# Engineering an Antibody Fv Against a Cyanobacterial Capsid Protein

Target, a capsid protein from Cyanobacteriota (residues written without a prefix): MSTLNQLNAIDETLFTELTAEQSEIVEGGMFLKIYSIESVVSRADVAGADDAYIKFQGNKVWGDKTMSTGDVRSVNVLRYFDKTFETVSLFDEDWGRDDHLGSFTVSRPTNGLAVASVSGSGSKYNVYYEVYA

Starting Fv (heavy chain H: and light chain L:, each numbered sequentially): VH: EVKLLESGGGLVKPGGSLKLSCTASGIDFEESHLSWVRQIPEKRLEWVASIYPFDRTRYPDSVAGRFTISRDNVRNILYLQMSSLRSEDTALYYCARGTQLDYWGQGTLVTVSS VL: DIVMTQAAFSNPVTLGTSASISCRSTKSVVHDNDYYQLYWYLQKPGQSPQLLIYQADIRASGVPNRFSSSGSGTDFTLRISRVEAEDVGVYYCAQSYQLTLTFGGGTKLEIK

Co-folded model of the target and the binder:
């Protein structure tokens, strides 16, 4: 029990990497941890399922994963940001142009697990995340 | 098909402890969001605990520090460890799946009485 | 915590007519993207609760289209057109804003 705290091995490794020098780098920035996403409704695609992926800071950080209504997928992504606000965006990969499934902003510590509810292209998702300094 | 079955309820004295179990089938257990919800004898529903992937947990203030939700992903069992039980914890305890609680078990009765 | 308030009984209705059940929250249950974490459940006599509507206006799988929900901010209404005998039970609203779930006290549907 004591070895299975709220942090996983990746989070512990990242905290270990925050040495004195890296503390100055983090002083003005924050960490975003995305734990999982949940499809409330997957309707961006004709087949009734999305091929979901996540973008952050212009990069795909997770996906593609098939998401049907009610599906929950582990994400387990940790990213640093130092701007006042950053945007997390969800997309459905499709032939031609990908559909935007919604976005939310991160800016302040969440004080534990938080949820962002996003929608777009007929789909609705919950994103489970944490922001900390 | 999703099936949830609670067990471990019973009679316990105030200040005592009890551990509830919920067996689950038909779901991707490790990836699932799971909750305990209780129904007080006046038919009110009260959320008690939730667990999310990577064992992130949430509790209302009424049970924080007294109840612990956990799970065994090998055996597909959700647990609720209850301690420092009070008479107001007397209820039928359900496990339920998802953020929207789209599947519910039949409940297990916990009675806290002298 | 956000308190959800319901009347204990609906206005009695005749089978085949419509019913409305109201729910009020003490704070808005809207997320930043105008995305409501509002739910409706039905508990039929002797049964566990069953999900009827989630996200304020989406019917759960298998729920007839005669059930609908509307509202905004702090005031929400479940409507049942063409009430049937099987609709008898207690209707609960609930919200999960910021992962803190609270239920209304329930409204018993009464049929004349």
């Amino acid at each position: 029990m004591s070895t299975l705290n709220q942090l996983n091995a990746i989070d512990e490794t990242l905290f270990t990497e925050l040495t004195a020098e890296q503390s100055e780098i983090v002083e003005g920035g924050m960490f975003l941890k995305i734990y999982s996403i949940e499809s409330v409704v997957s309707r961006a695609d004709v087949a009734g399922a999305d091929d979901a992926y996540i973008k952050f800071q212009g990069n795909k950080v997770w996906g593609d994963k098939t998401m049907s209504t009610g599906d929950v997928r582990s994400v387990n992504v940790l990213r640093y940001f130092d701007k006042t606000f950053e945007t997390v965006s969800l997309f459905d990969e499709d032939w031609g142009r990908d559909d935007h499934l919604g976005s939310f902003t991160v800016s302040r510590p969440t004080n534990g697990l938080a949820v962002a509810s996003v929608s777009g292209s007929g789909s609705k998702y919950n994103v489970y995340y944490e922001v900390y300094a | 098909e999703v099936k949830l079955l609670e067990s471990g309820g019973g009679l316990v004295k105030p200040g005592g402890s009890l551990k509830l179990s919920c067996t689950a089938s038909g779901i991707d257990f490790e990836e699932s969001h799971l909750s305990w919800v209780r129904q007080i004898p006046e038919k009110r529903l009260e959320w008690v605990a939730s667990i999310y992937p990577f064992d992130r947990t949430r509790y209302p203030d009424s049970v924080a520090g007294r109840f612990t939700i956990s799970r065994d992903n090998v055996r597909n069992i959700l647990y609720l460890q209850m301690s420092s039980l009070r008479s107001e914890d007397t209820a039928l305890y359900y496990c339920a799946r998802g953020t929207q609680l789209d599947y519910w078990g039949q409940g297990t009765l916990v009675t806290v009485s002298s | 915590d956000i308190v959800m308030t319901q009347a204990a009984f609906s206005n009695p209705v005749t089978l085949g007519t419509s019913a409305s059940i109201s729910c009020r929250s003490t704070k808005s249950v809207v997320h930043d993207n105008d995305y409501y974490q509002l739910y409706w459940y039905l508990q039929k006599p002797g049964q566990s609760p069953q999900l009827l509507i989630y996200q304020a206006d989406i019917r759960a799988s298998g729920v007839p289209n005669r059930f609908s929900s509307s509202g905004s901010g702090t005031d929400f209404t479940l409507r049942i057109s063409r009430v049937e005998a099987e609709d008898v039970g207690v209707y609960y609203c609930a919200q999960s804003y910021q992962l803190t779930l609270t239920f209304g006290g329930g409204t018993k549907l009464e049929i004349k």

All structures and binding effects here are computed predictions, not laboratory measurements.

## Trial 1: H:R56K + H:T99S

For H:R56K + H:T99S, predicted binding shows a gain over the starting design. In CDR-H2, lysine preserves arginine's salt bridge with E130 and its packing against Y35 and L113. In CDR-H3, serine keeps the hydrogen bond to E38 but loses the one to Y128.

Elsewhere, L:Y35 gains a hydrogen bond to N126, while contacts with V40, V41 and V72 recede. These changes do not clearly explain the gain, and neither mutation can be credited alone. The variant becomes the reference, the best design so far, on which subsequent trials build.

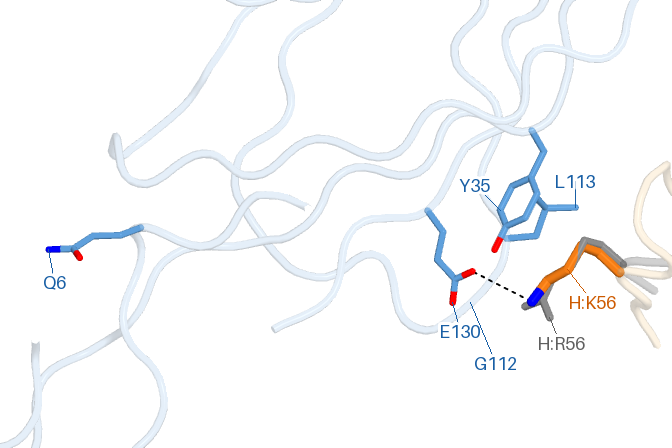
H:R56K is shown near Y35, L113 and E130, with the old side chain gray, the new one orange and target residues blue. The close-ups each come from a single predicted structure, whose polar contacts are dashed; the discussion ignores those that don't recur across predictions.

## Trial 2: H:Y52R

With H:Y52R, the predicted interaction suffers greatly. The CDR-H2 tyrosine rests against L113 and Y128, whereas the arginine variant cannot be placed reliably on the target. A flexible, charged side chain is probably a poor substitute for a ring on this largely hydrophobic patch. The reference stands.

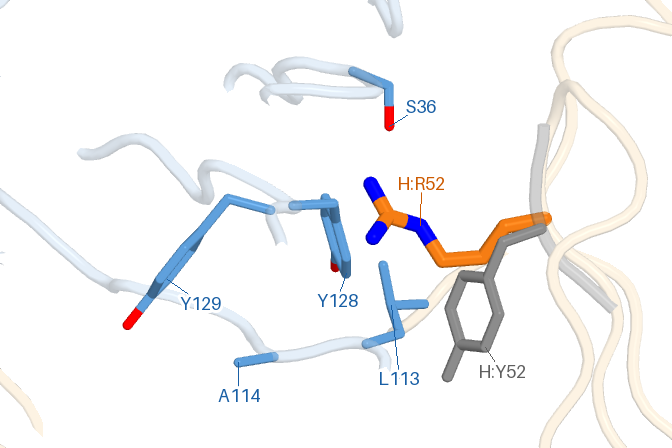
H:Y52R is overlaid on the reference pose near L113, A114 and Y128.

## Trial 3: H:Y52N + L:I58L

H:Y52N + L:I58L is predicted to destabilize the complex severely, and no dependable binding geometry emerges. L:I58 in CDR-L2 only grazes V41 in the reference, so the likelier cause is exchanging the H:Y52 ring for a small, polar amide. Neither mutation is kept.

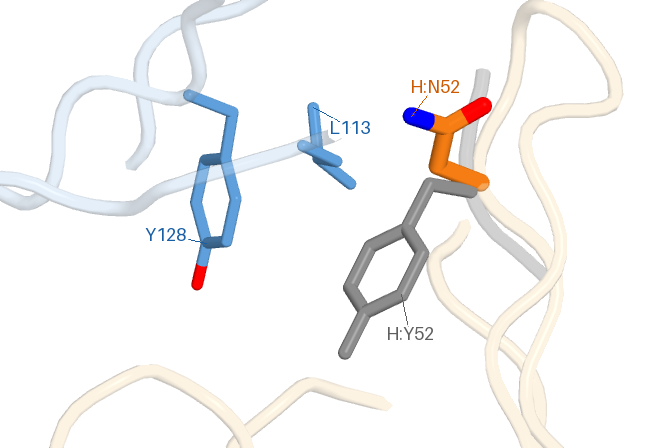
H:Y52N is superimposed on the reference pose beside L113 and Y128.

## Trial 4: H:S99I + L:N33L

Relative to the reference, H:S99I + L:N33L makes the modelled interaction much weaker. Isoleucine cannot reproduce serine's hydrogen bond to E38 and merely brushes E38, N126 and Y128. In CDR-L1, leucine loses asparagine's faint contacts around S117. H:H33 regains V72, but H:E31 loses a hydrogen bond to S74. The missing polar interactions plausibly contribute, and the pair is discarded.

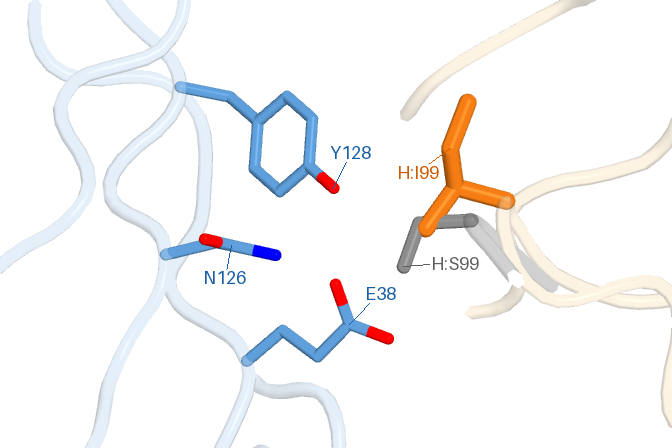
H:S99I is shown with E38, N126 and Y128.

## Trial 5: L:Y35I + L:L99W

The L:Y35I + L:L99W variant is predicted to be a far worse binder than the reference. Beforehand, L:Y35 lies against S117 and K124 and bonds to N126, while L:L99 in CDR-L3 nestles among L113, A114, V115 and Y128. Afterward, the binding mode is uncertain. Removing the first ring, crowding the second site with tryptophan, or both could be responsible. The reference is unchanged.

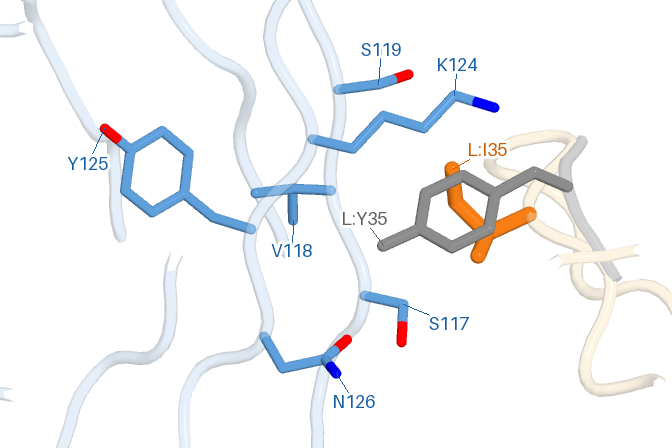
L:Y35I is laid onto the reference pose near S117, K124 and N126.

## Trial 6: H:S99A

For H:S99A, computed binding shows a loss relative to the reference. Alanine lacks the hydroxyl that bonds to E38 and makes only glancing contact with E38 and Y128. Elsewhere, H:R58 loses its hydrogen bond to the L113 backbone, although H:E31 gains packing and L:Y54 bonds to the V40 backbone. This single substitution suggests that the hydroxyl matters beyond small size alone, and serine stays.

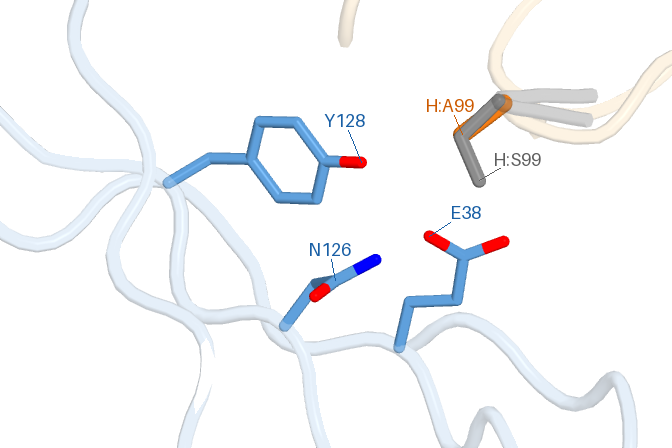
H:S99A appears beside E38, N126 and Y128.

## Trial 7: H:Y52R + L:N33S

The predicted interaction suffers heavily with H:Y52R + L:N33S. The tyrosine that meets L113 and Y128 is again removed, and no reliable complex is obtained. Because H:Y52R alone is similarly damaging, little can be learned about serine at the peripheral L:N33 site. Both mutations are dropped.

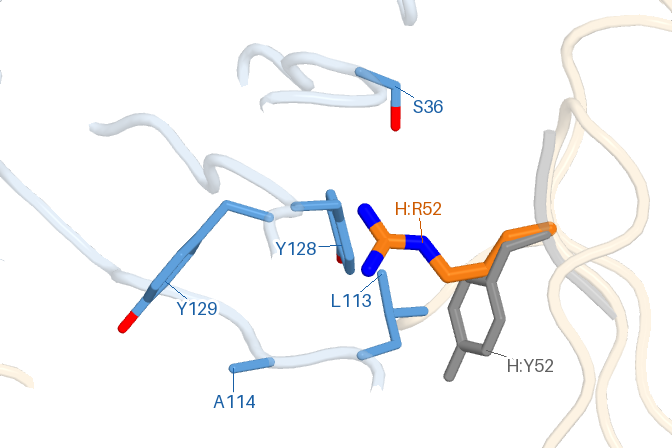
H:Y52R is overlaid on the reference pose among S36, L113 and Y128.

## Trial 8: L:Y35F

L:Y35F is predicted to stabilize the complex. Deleting the hydroxyl sacrifices the hydrogen bond to N126, but the ring now contacts V40, V118 and Y125 as well as S117 and K124. The backbone of L:D34 and residue L:Q55 also gain hydrogen bonds to K124. Freed from satisfying a polar group, the ring may settle more closely against the target's strands. This variant becomes the reference.

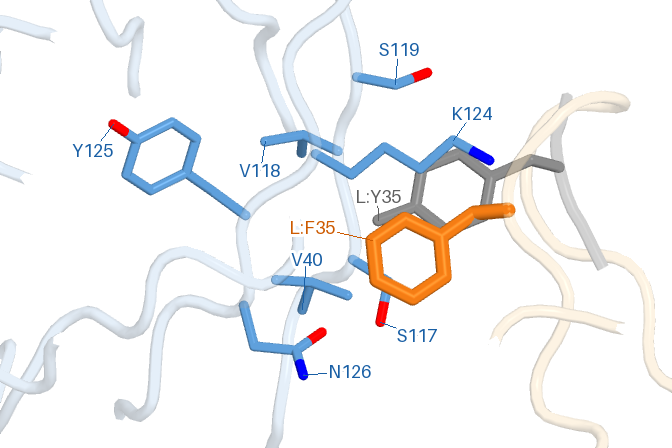
L:Y35F is shown among V40, S117, V118, K124, Y125 and N126.

## Trial 9: H:R58Q

H:R58Q makes the predicted interaction neither appreciably stronger nor weaker. Arginine in CDR-H2 donates a hydrogen bond to the L113 backbone, whereas glutamine scarcely reaches that residue. The bond therefore seems to contribute little. The reference retains arginine.

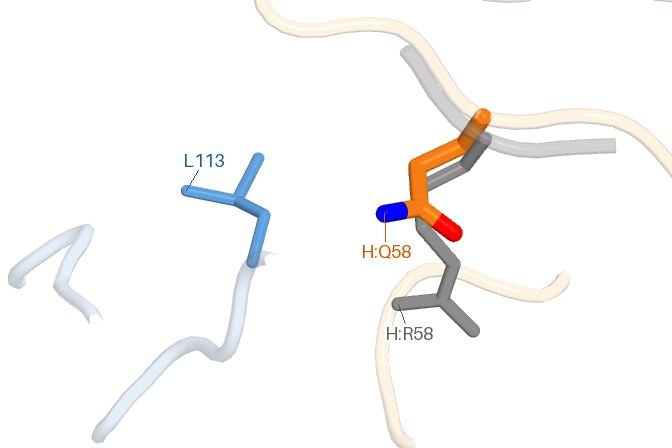
H:R58Q is shown next to L113.

## Trial 10: H:Y52D + L:F35W

The H:Y52D + L:F35W variant is expected to bind far less well than the reference, and its placement is unresolved. Aspartate would put a charge where tyrosine covers L113 and Y128, while tryptophan may be too large for phenylalanine's site between V40, S117 and K124. Their effects cannot be separated, and neither is carried forward.

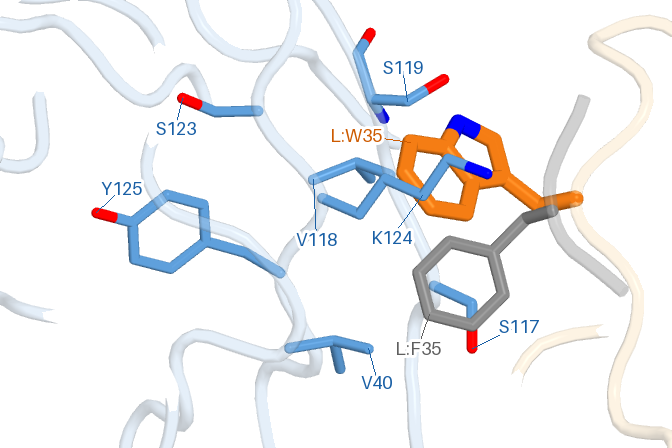
L:F35W is superimposed on the reference pose near V40, S117 and K124.

## Trial 11: H:H33I + L:L99V

For H:H33I + L:L99V, the result is a loss in predicted binding. In CDR-H1, histidine contacts E38 and Y128, but isoleucine retains only Y128. The shorter valine in CDR-L3 keeps V115 and Y128 while giving up L113 and A114. New contacts from H:E31 to R73 and from L:Q98 to the V115 backbone apparently fail to offset the reduced packing. The reference stands.

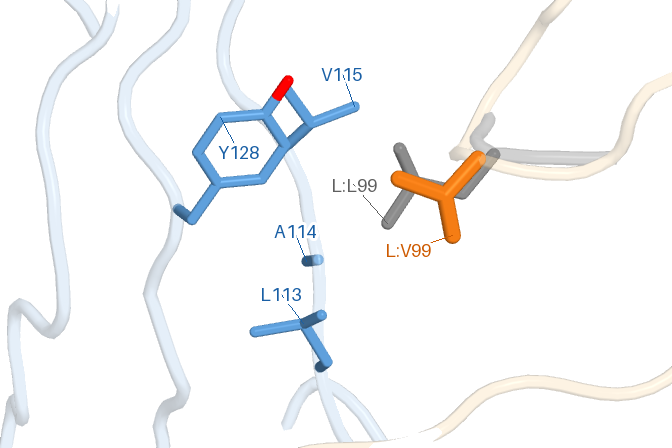
L:L99V is shown with L113, A114, V115 and Y128.

## Trial 12: H:H33I + H:F54L + L:Q37F

With H:H33I + H:F54L + L:Q37F, the modelled interaction benefits. H:I33 trades histidine's E38 contact for V72 and keeps Y128. H:L54 in CDR-H2 holds Y35 and N76 but releases S74, and L:F37 in CDR-L1 replaces a hydrogen bond to S117 with packing. H:P53 also reaches V72, while L:F35 loses V118 and Y125.

Better hydrophobic coverage of V72 may help, but no mutation is isolated, and H:H33I also belongs to the unfavorable pair in trial 11. All three enter the new reference.

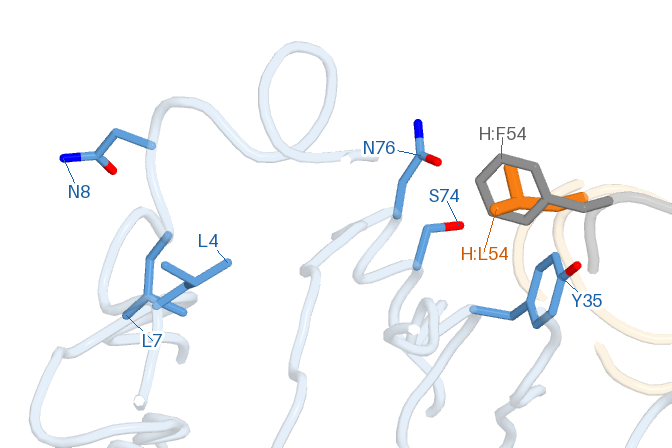
H:F54L is shown near Y35, S74 and N76.

## Trial 13: H:E31Y + H:S99Y + L:D34A

H:E31Y + H:S99Y + L:D34A is computed to destabilize the complex greatly. In the reference, all three positions form hydrogen bonds: H:E31 with S74, H:S99 with E38, and L:D34 with S119 and, through its backbone, K124. The variant yields no trustworthy structure of the complex, so broken bonds and crowding by the tyrosines remain conjectures. It is set aside.

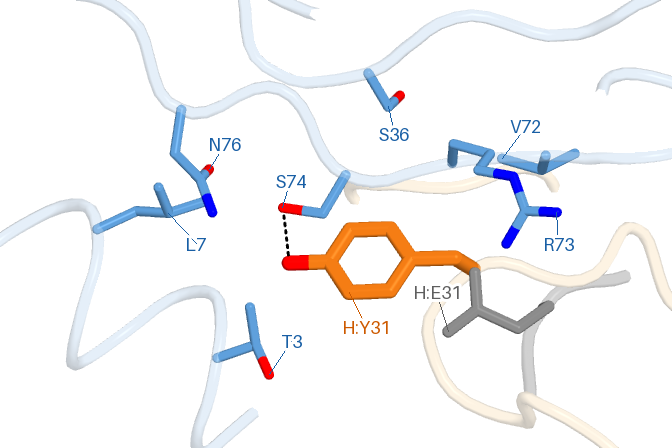
H:E31Y appears with V72, R73, S74 and N76.

## Trial 14: L:F35H + L:I58W

Relative to the reference, L:F35H + L:I58W makes the predicted interaction much weaker. Histidine contacts S117 and V118 and bonds to their backbones, but abandons phenylalanine's packing with V40 and K124. Tryptophan engages V41 more fully than isoleucine, and H:I33 loses V72. The new bonds may not repay the cost of burying a polar ring, though tryptophan could also be responsible. Neither mutation is retained.

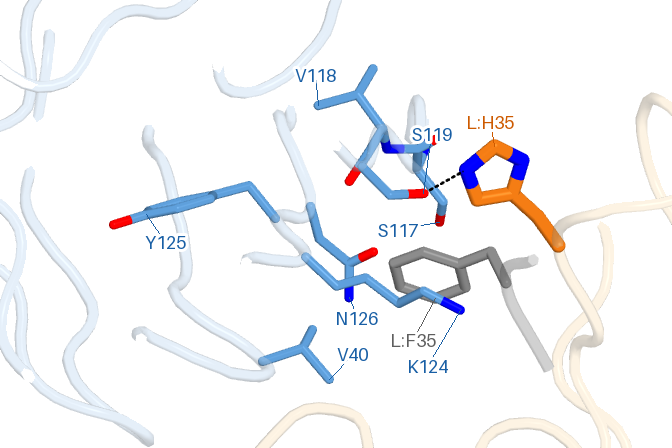
L:F35H is shown among V40, S117, V118 and K124.

## Trial 15: H:R58K + L:D34E + L:F35S

The H:R58K + L:D34E + L:F35S variant is predicted to be a worse binder than the reference. Lysine makes fuller contact with L113, but the longer glutamate loses aspartate's hydrogen bonds to S119 and K124. Serine leaves V40 and only skims S117 and K124, and L:Q55 also disengages from K124. The looser light-chain grip probably explains the decline, and the reference is kept.

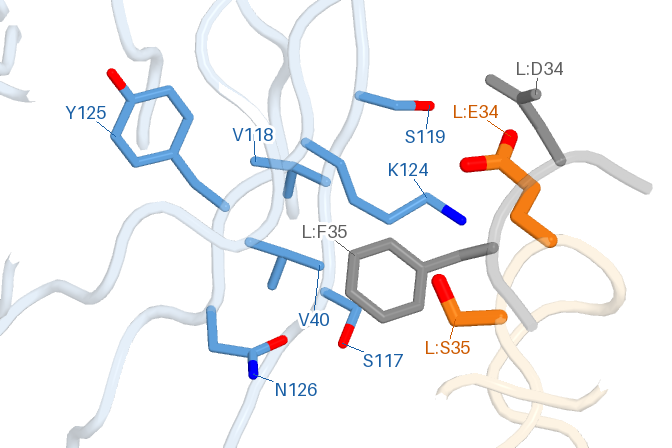
L:F35S and L:D34E are shown near V40, S117, S119 and K124.

## Trial 16: H:L54R

For H:L54R, predicted binding shows a large loss. Leucine sits against Y35 and N76, whereas the arginine variant has no well-defined bound arrangement. Since both phenylalanine and leucine are accommodated here, the site appears to prefer a nonpolar side chain to a long, charged one. Leucine stays.

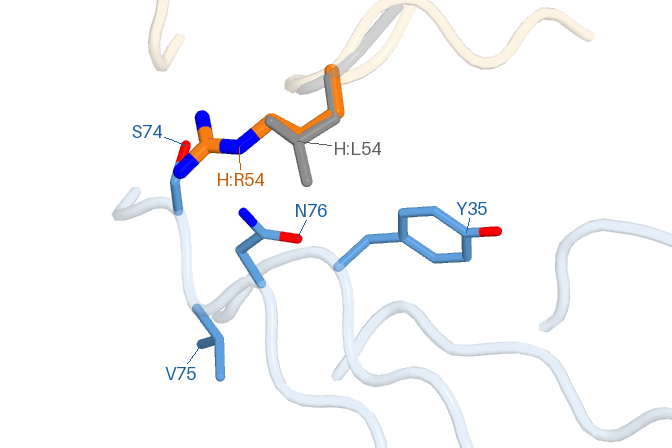
H:L54R is laid onto the reference pose beside Y35, S74 and N76.

## What the target favors

The best design is the trial 12 variant, which carries H:H33I + H:F54L + H:R56K + H:T99S + L:Y35F + L:Q37F. It is predicted to bind far better than the starting Fv, and its interface is modelled with confidence.

Final sequence: VH: EVKLLESGGGLVKPGGSLKLSCTASGIDFEESILSWVRQIPEKRLEWVASIYPLDKTRYPDSVAGRFTISRDNVRNILYLQMSSLRSEDTALYYCARGSQLDYWGQGTLVTVSS VL: DIVMTQAAFSNPVTLGTSASISCRSTKSVVHDNDFYFLYWYLQKPGQSPQLLIYQADIRASGVPNRFSSSGSGTDFTLRISRVEAEDVGVYYCAQSYQLTLTFGGGTKLEIK

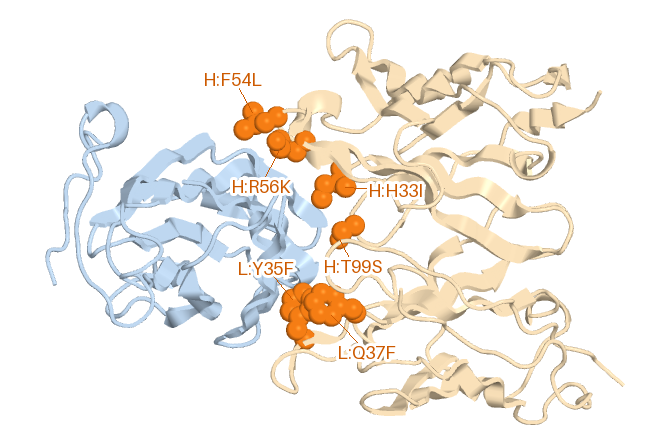
The final complex shows the target in pale blue and the binder in pale orange, with side chains that differ from the start as orange spheres.

The predictions favor aromatic and aliphatic side chains spread across the target's strands. H:Y52 and L:L99 cover the patch around L113 and Y128, H:L54 meets Y35 and N76, and L:F35 lies against V40, S117 and K124, where phenylalanine outperforms tyrosine. H:I33 near V72 and L:F37 on S117 fit this pattern, although they are supported only in combination.

Around this packing, the predictions favor a small hydrogen-bond donor, H:S99, facing E38. The best model also retains H:E31 bonded to S74, a positive H:K56 opposite E130, and L:D34 and L:Q55 holding the S119 and K124 region. The hydrogen bond from H:R58 appears dispensable.

The clearest changes to avoid are arginine in place of H:Y52 or H:L54 and removal of the H:S99 hydroxyl. Combined mutations argue more tentatively against small polar residues at H:Y52, bulk at H:S99, resizing L:L99 and replacing the phenyl ring of L:F35.